A nanobody against an ArsR family transcriptional regulator

The surface covered by this nanobody lay on an ArsR family transcriptional regulator from Actinomycetes. It comprised two helical stretches, where alanines and a leucine sat among charged side chains, together with neighbouring loops and the C-terminal tail.

Target sequence: MDLGKVFHALADDSRRRVVAELAADPEDRERACGSFDLPVKKATRTHHFRVLREAGLIVQRDHGNGSAVSLPRQDIERRLPGLLRLLSEELKAGGAAPD

Starting nanobody: EVQLVESGGGVVQPGGSLRLSCAASGFEIDKYAMYWYRQAAGIERELIASINFRGRTYYVDSVKGRFTISRDNSENTMYLQMNSLRAEDTGLYYCAKLKRPFSRSLEPSLDDIDVWGQGTLVTVSS

This is the structural model for those sequences.
Amino acid sequence: MDLGKVFHALADDSRRRVVAELAADPEDRERACGSFDLPVKKATRTHHFRVLREAGLIVQRDHGNGSAVSLPRQDIERRLPGLLRLLSEELKAGGAAPD
Amino acid sequence: EVQLVESGGGVVQPGGSLRLSCAASGFEIDKYAMYWYRQAAGIERELIASINFRGRTYYVDSVKGRFTISRDNSENTMYLQMNSLRAEDTGLYYCAKLKRPFSRSLEPSLDDIDVWGQGTLVTVSS
Repeated sequence: MDLGKVFHALADDSRRRVVAELAADPEDRERACGSFDLPVKKATRTHHFRVLREAGLIVQRDHGNGSAVSLPRQDIERRLPGLLRLLSEELKAGGAAPD
Repeated sequence: EVQLVESGGGVVQPGGSLRLSCAASGFEIDKYAMYWYRQAAGIERELIASINFRGRTYYVDSVKGRFTISRDNSENTMYLQMNSLRAEDTGLYYCAKLKRPFSRSLEPSLDDIDVWGQGTLVTVSS
């Protein structure tokens, strides 16, 4: 896992929120990419998910009528212990952006 | 598996108090908005109180000042303290969990609720 790609991927508030939301699901269920309500155009949304995928922070699967993502939790916890907790704590502490 | 179990309902005289509990399992309640709904006979469920993941609260006017929503994250349990109970507070009380984590929503669409408890009955009898 390239740590530089991880830091680049997590420099963006939206990308940290995506990972934190996936991590909040204890069953690591797959979610449609559109379900995150990112306040950006579709092309920018596609870019965000590509950056996360290339950093190894999500697994993306195509379903013909859209894409869905899931969290590779065991890989993340093995290679980056404590990361998911830090992302969750940031959101609970009240980040700058409102809903 | 994700579950919500309410308890604490019962029969009480007008002016009395009850504390309802909503024990959550299979998820961490401090990551989700949580709600109390009430259903009286013959009407649809109505939202009465909310607490979002950051601890902000909302109450409908009919219970404001009488009911207090709270949570204990270490026990993974939400509470509803009900004081000054009235006959019109009689009904089945449900706790509910918002589907999406980390939402500040205080007044959700019912379509955004993914888990309901079984309900606990509160009867305020004169």

All structures and binding outcomes here were computer predictions, not measurements. Residues are numbered sequentially along each chain, not by an antibody scheme. Each mutant was made from the current lead, the best design up to that point, and compared with it.

The first mutant had proline in place of Arg100 in the binder's CDR3. The arginine formed salt bridges with target Glu21 and Asp37 and hydrogen-bonded to the Phe36 backbone, despite the nearby positive charges of Arg17 and Arg31. This variant was predicted to bind less tightly than the starting design. It had no reliable placement, plausibly because proline could supply neither the charge nor the hydrogen bond.

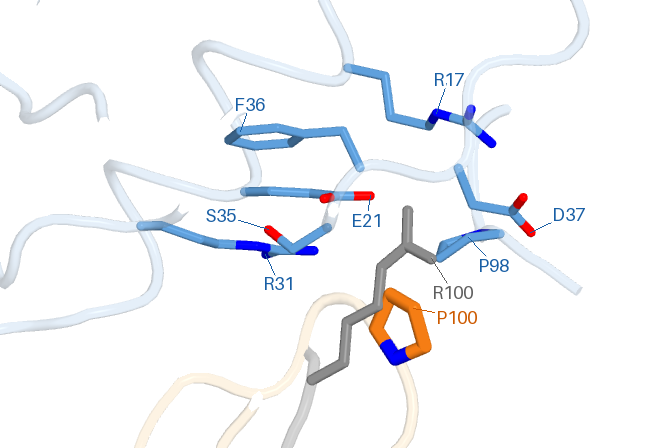
Proline (orange) in place of Arg100 (gray), with target residues including Glu21, Phe36 and Asp37 in blue. Dashes in these pictures mark polar contacts in a single prediction; the discussion ignores those that don't recur across predictions.

Next came isoleucine in place of Ser103, a CDR3 residue that only grazed target Arg17. Carrying this edit, the binder was impaired in modelled binding. Its position was uncertain, and the serine's faint contact explained little, though branching so near the backbone may have strained the loop.

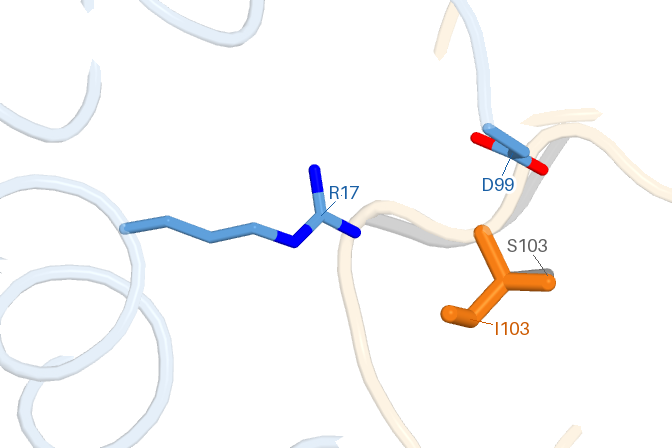
Isoleucine in place of Ser103, overlaid on the earlier pose, with target Arg17 and Asp99.

Leucine was tried in place of Phe102, whose ring reached from CDR3 to target Ala20, Glu21, Ala24, Ser88 and Leu91 while its backbone hydrogen-bonded to Arg17. With this edit, the complex was expected to form less readily. No dependable arrangement emerged; leucine probably could not cover the patch between the helices as the flat ring had.

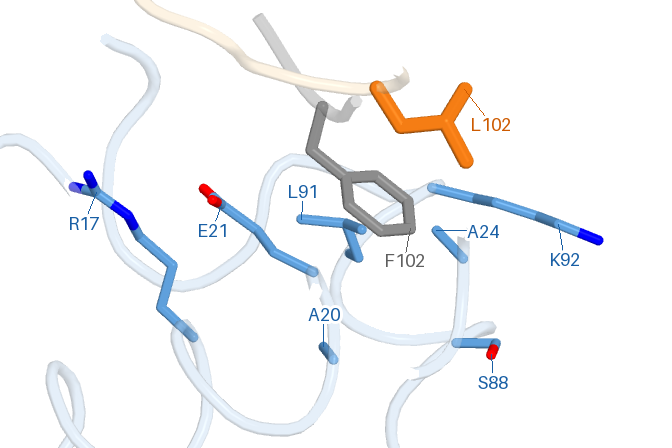
Leucine in place of Phe102, with target Ala20, Glu21, Ala24, Ser88 and Leu91.

Asparagine in place of Arg100 changed the binder's partner for target Glu21 and Asp37. The prediction classed this mutant as affinity-reducing. Its contacts could not be assigned, but a short, neutral amide was presumably no substitute for a long, charged side chain.

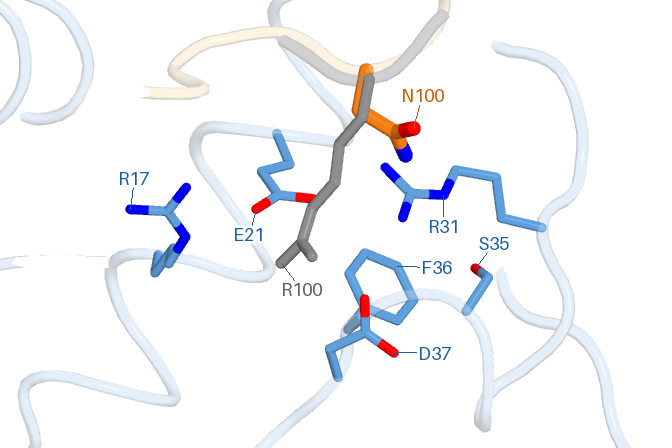
Asparagine in place of Arg100, overlaid on the earlier pose, with target Glu21, Phe36 and Asp37.

In CDR1, methionine went in place of Gly26, which just brushed target Pro26. The methionine variant was computed to bind less tightly than the current lead. It did not settle convincingly on the target, and so marginal a contact offered no explanation.

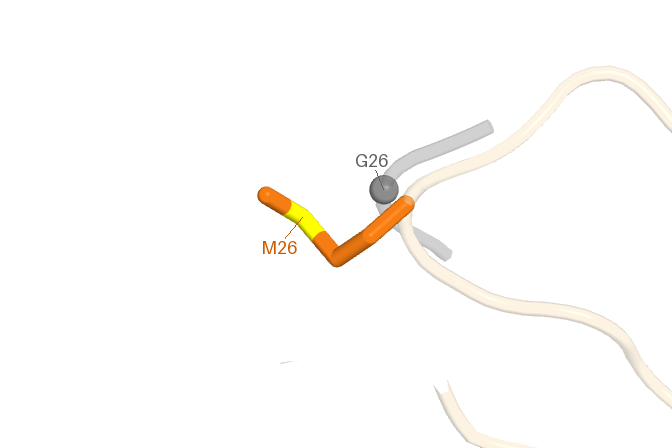
Methionine in place of Gly26, with no target residue near enough to draw.

Aspartate was put in place of Pro101, which rested in CDR3 against target Glu21 and Ala24. With aspartate there, the binder's predicted binding was impaired. The geometry was unresolved, but an acid beside Glu21 would probably be repelled, and the loop may have missed the stiffness of proline.

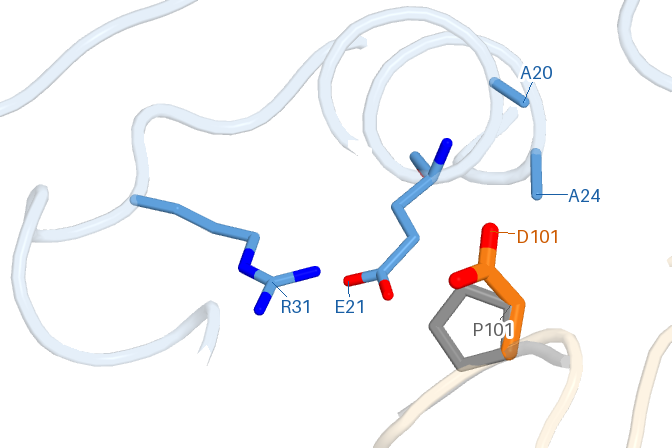
Aspartate in place of Pro101, overlaid on the earlier pose, with target Glu21 and Ala24.

In CDR2, tryptophan went in place of Arg54, which lay against Gly94 of the target's tail. Given this edit, the complex was predicted to form less readily, so the starting design remained the current lead. No trustworthy placement was found; perhaps the rigid indole was too bulky beside the tail.

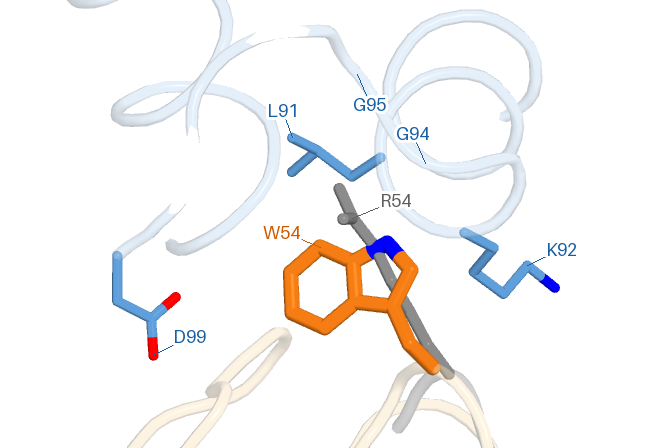
Tryptophan in place of Arg54, overlaid on the earlier pose, with target Leu91, Lys92, Gly94 and Gly95.

Asparagine was then tried in place of Lys31, a CDR1 residue touching target Ala24. This mutant was classed as strongly affinity-enhancing in the prediction and became the current lead. Asn31 kept the Ala24 contact and hydrogen-bonded to target Lys92, which also gained a salt bridge from binder Glu28. The likely reason was that a positive charge near Lys92 had given way to a group able to accept a hydrogen bond from it.

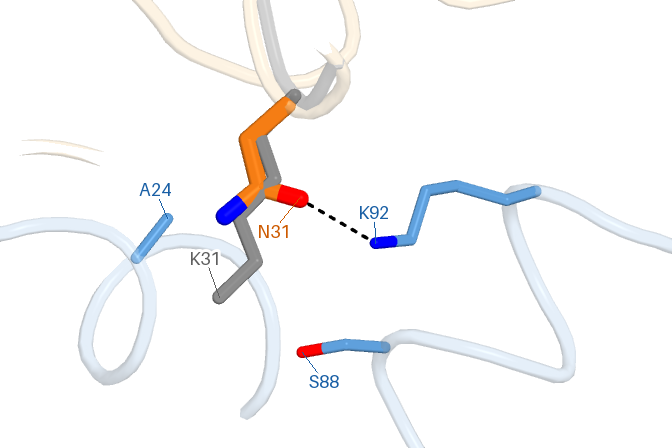
Asparagine in place of Lys31, with target Ala24, Ser88 and Lys92.

On that background, methionine went in place of Tyr32, the CDR1 neighbour that hydrogen-bonded to the backbone of target Ala24. This variant was predicted to bind far less tightly than the current lead. It could not be positioned with any assurance. Methionine lacked both the hydroxyl and the ring that held it in place, and either loss could have mattered.

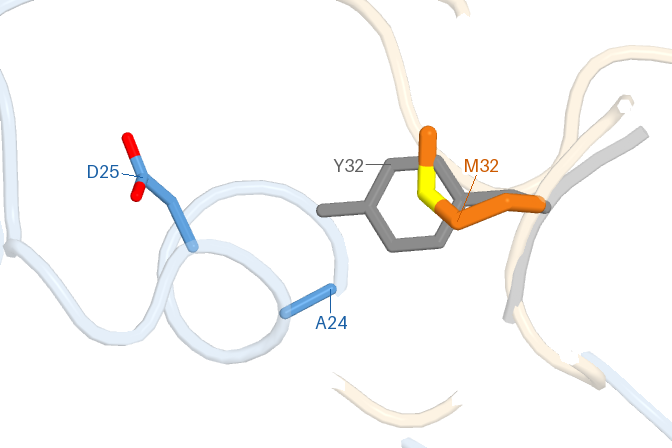
Methionine in place of Tyr32, with target Ala24 and Asp25.

Alanine was put in place of Arg104 in CDR3, which formed a salt bridge with target Asp99 and a hydrogen bond to the Pro98 backbone. Carrying alanine, the binder was essentially unchanged in computed binding, and the edit was not kept. Ala104 made no persistent contact, suggesting that the arginine's exposed links to a probably mobile chain end were worth little.

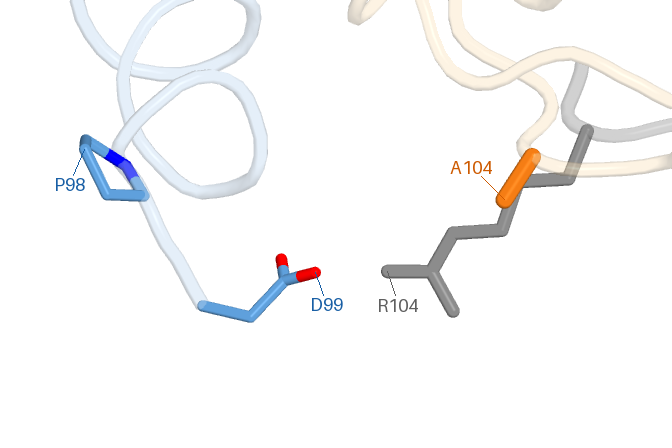
Alanine in place of Arg104, with target Pro98 and Asp99.

Isoleucine in place of Phe102 revisited the CDR3 ring that spanned the target's helices from Ala20 and Ala24 to Leu91. With this edit, the complex was expected to form far less readily. As with leucine, no clear binding mode emerged, which suggested that hydrophobicity was not enough without the ring's size and shape.

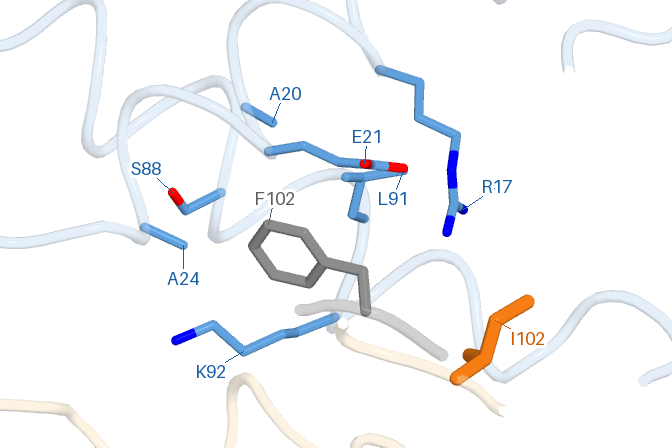
Isoleucine in place of Phe102, overlaid on the earlier pose, with target Ala20, Ala24, Ser88 and Leu91.

Glutamine went in place of binder Arg54, which by now hydrogen-bonded to the backbone of target Leu91 and lay along Gly94 and Gly95. The mutant was predicted to be roughly affinity-neutral, and arginine stayed. Gln54 touched only Gly95, so a flexible polar side chain apparently sufficed, even without the charge.

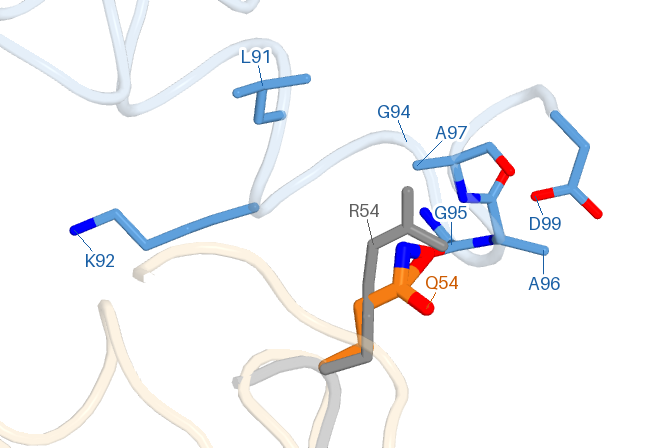
Glutamine in place of Arg54, with target Leu91, Gly94 and Gly95.

Tyrosine in place of Phe102 added a hydroxyl to the binder's ring where it met target Ala20, Glu21, Ala24, Ser88 and Leu91. The tyrosine variant was computed to bind far less tightly than the current lead. Its placement was unreliable, but the patch may have had neither room nor a suitable hydrogen-bond partner for the hydroxyl.

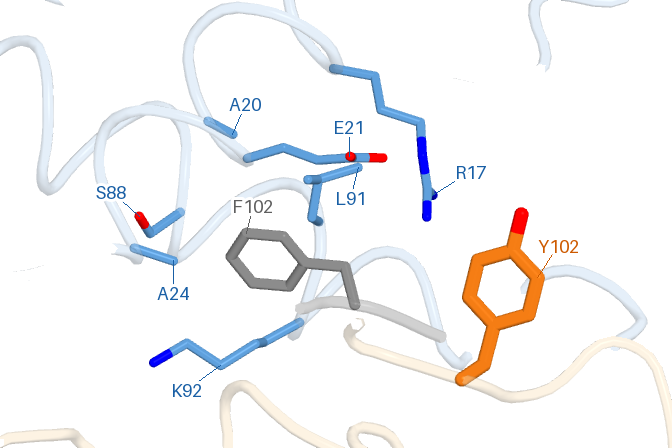
Tyrosine in place of Phe102, overlaid on the earlier pose, with target Ala20, Ala24, Ser88 and Leu91.

Lysine was tried in place of binder Arg100, which still engaged target Glu21, Phe36 and Asp37. With lysine, modelled binding was about unchanged, and the current lead stood. Lys100 kept the Asp37 salt bridge, lost the one to Glu21 and hydrogen-bonded to the backbone of target Ser35. It remained near target Arg31 but was no longer close to Arg17. A long, positive side chain seemed to be the main requirement.

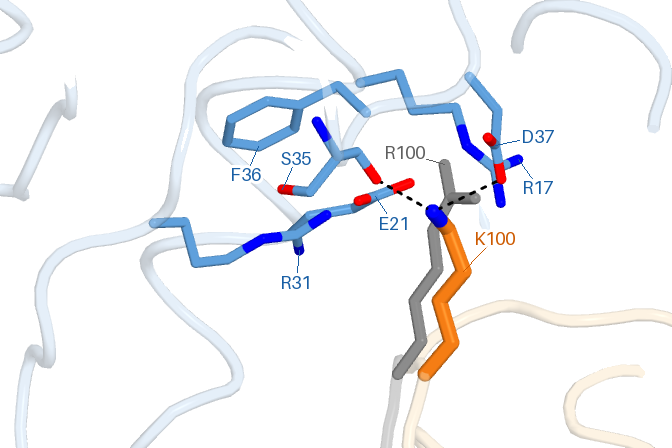
Lysine in place of Arg100, with target Glu21, Arg31, Ser35 and Asp37.

Leucine went in place of Gly26, at the edge of CDR1 and scarcely in reach of target Pro26. After this edit, the complex was predicted to form about as readily, and glycine was retained. Leucine's contact was equally faint. The contacts did not show why methionine had fared differently, although that edit had been made in an earlier design.

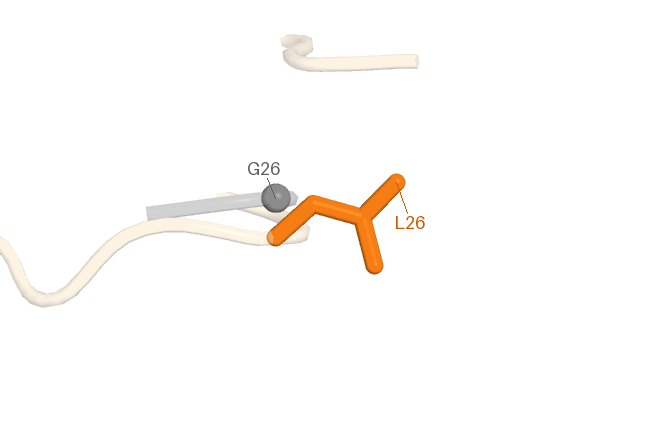
Leucine in place of Gly26, with no target residue near enough to draw.

Methionine was put in place of Ser103, the CDR3 residue that skimmed target Arg17. The prediction classed this mutant as affinity-enhancing, and it became the current lead. Met103 lay against target Pro98, and binder Arg54 gained a contact with target Lys92. The long, unbranched side chain could probably reach the proline ring in a way that isoleucine could not, though the two were tried in different backgrounds.

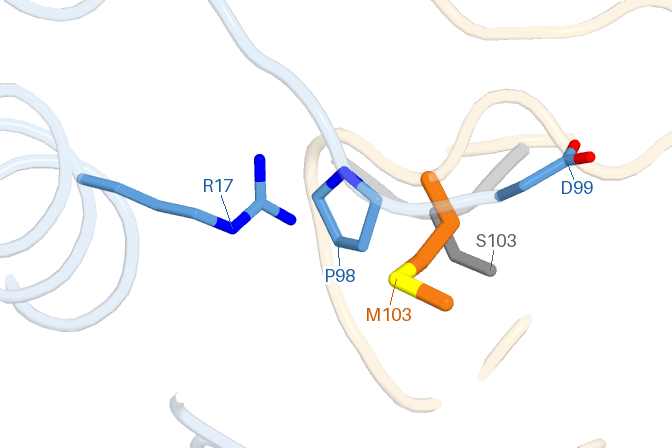
Methionine in place of Ser103, with target Arg17, Pro98 and Asp99.

Histidine then went in place of binder Arg100, with its salt bridges to target Glu21 and Asp37 and its hydrogen bond to the Phe36 backbone. This variant was predicted to bind far less tightly than the current lead. His100 touched only target Arg31, and binder Arg54 lost its contact with Lys92. Being shorter and mostly uncharged, histidine presumably could not pair with the acids as arginine or lysine had.

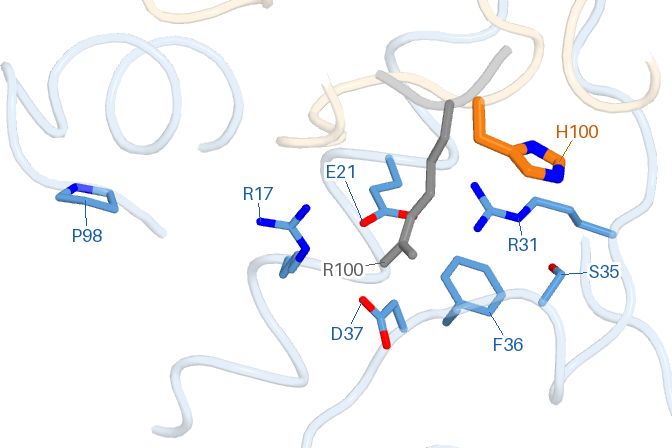
Histidine in place of Arg100, with target Glu21, Arg31, Phe36 and Asp37.

Phenylalanine was tried in place of binder Arg54, which now hydrogen-bonded to the backbones of target Leu91 and Gly95 and leaned on Lys92 and Gly94. Carrying this edit, the binder was greatly impaired in predicted binding. Phe54 met target Ala97 instead, while binder Arg100 lost its packing against Glu21 and binder Phe102 its contact with Ser88. Taken with the tryptophan result, this suggested that an aromatic ring here disturbed the seating of the wider interface.

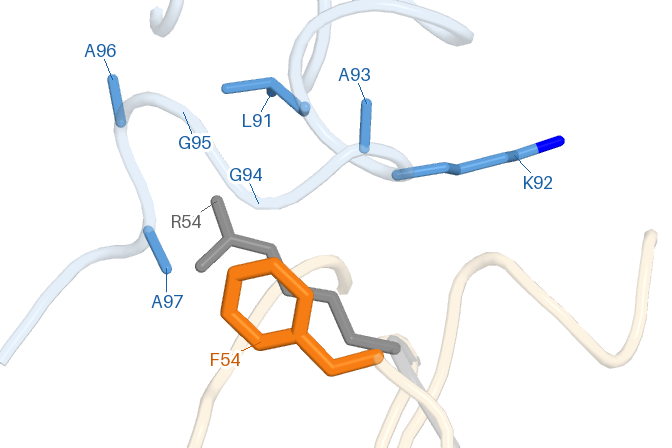
Phenylalanine in place of Arg54, with target Leu91, Lys92, Gly95 and Ala97.

The best design overall carried asparagine in place of Lys31 and methionine in place of Ser103. It was predicted to bind far better than the starting nanobody, with moderate confidence in the modelled interface.

Final sequence: EVQLVESGGGVVQPGGSLRLSCAASGFEIDNYAMYWYRQAAGIERELIASINFRGRTYYVDSVKGRFTISRDNSENTMYLQMNSLRAEDTGLYYCAKLKRPFMRSLEPSLDDIDVWGQGTLVTVSS

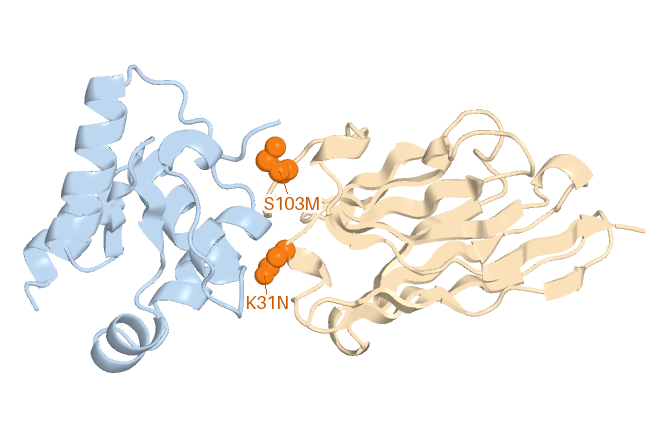
The final complex, with the target pale blue, the binder pale orange, and the Asn31 and Met103 side chains as orange spheres.

The predictions favored a binder anchored by CDR3 and CDR1. In CDR3, that meant phenylalanine at 102 on the patch around target Ala20, Ala24 and Leu91, proline at 101, and arginine or lysine at 100 to reach target Asp37. Methionine at 103 added packing against target Pro98. In CDR1, they favored tyrosine at 32 for the Ala24 backbone and neutral asparagine at 31, beside the binder's acidic Asp30, to meet target Lys92. Binder position 54 suited a flexible polar residue such as arginine or glutamine, while the salt bridge from 104 appeared dispensable and larger residues at 26 offered nothing. The choices predicted to weaken binding were aliphatic residues or tyrosine at 102, shorter uncharged residues at 100, aspartate at 101, isoleucine at 103, lysine at 31, methionine at 26 or 32, and aromatic rings at 54.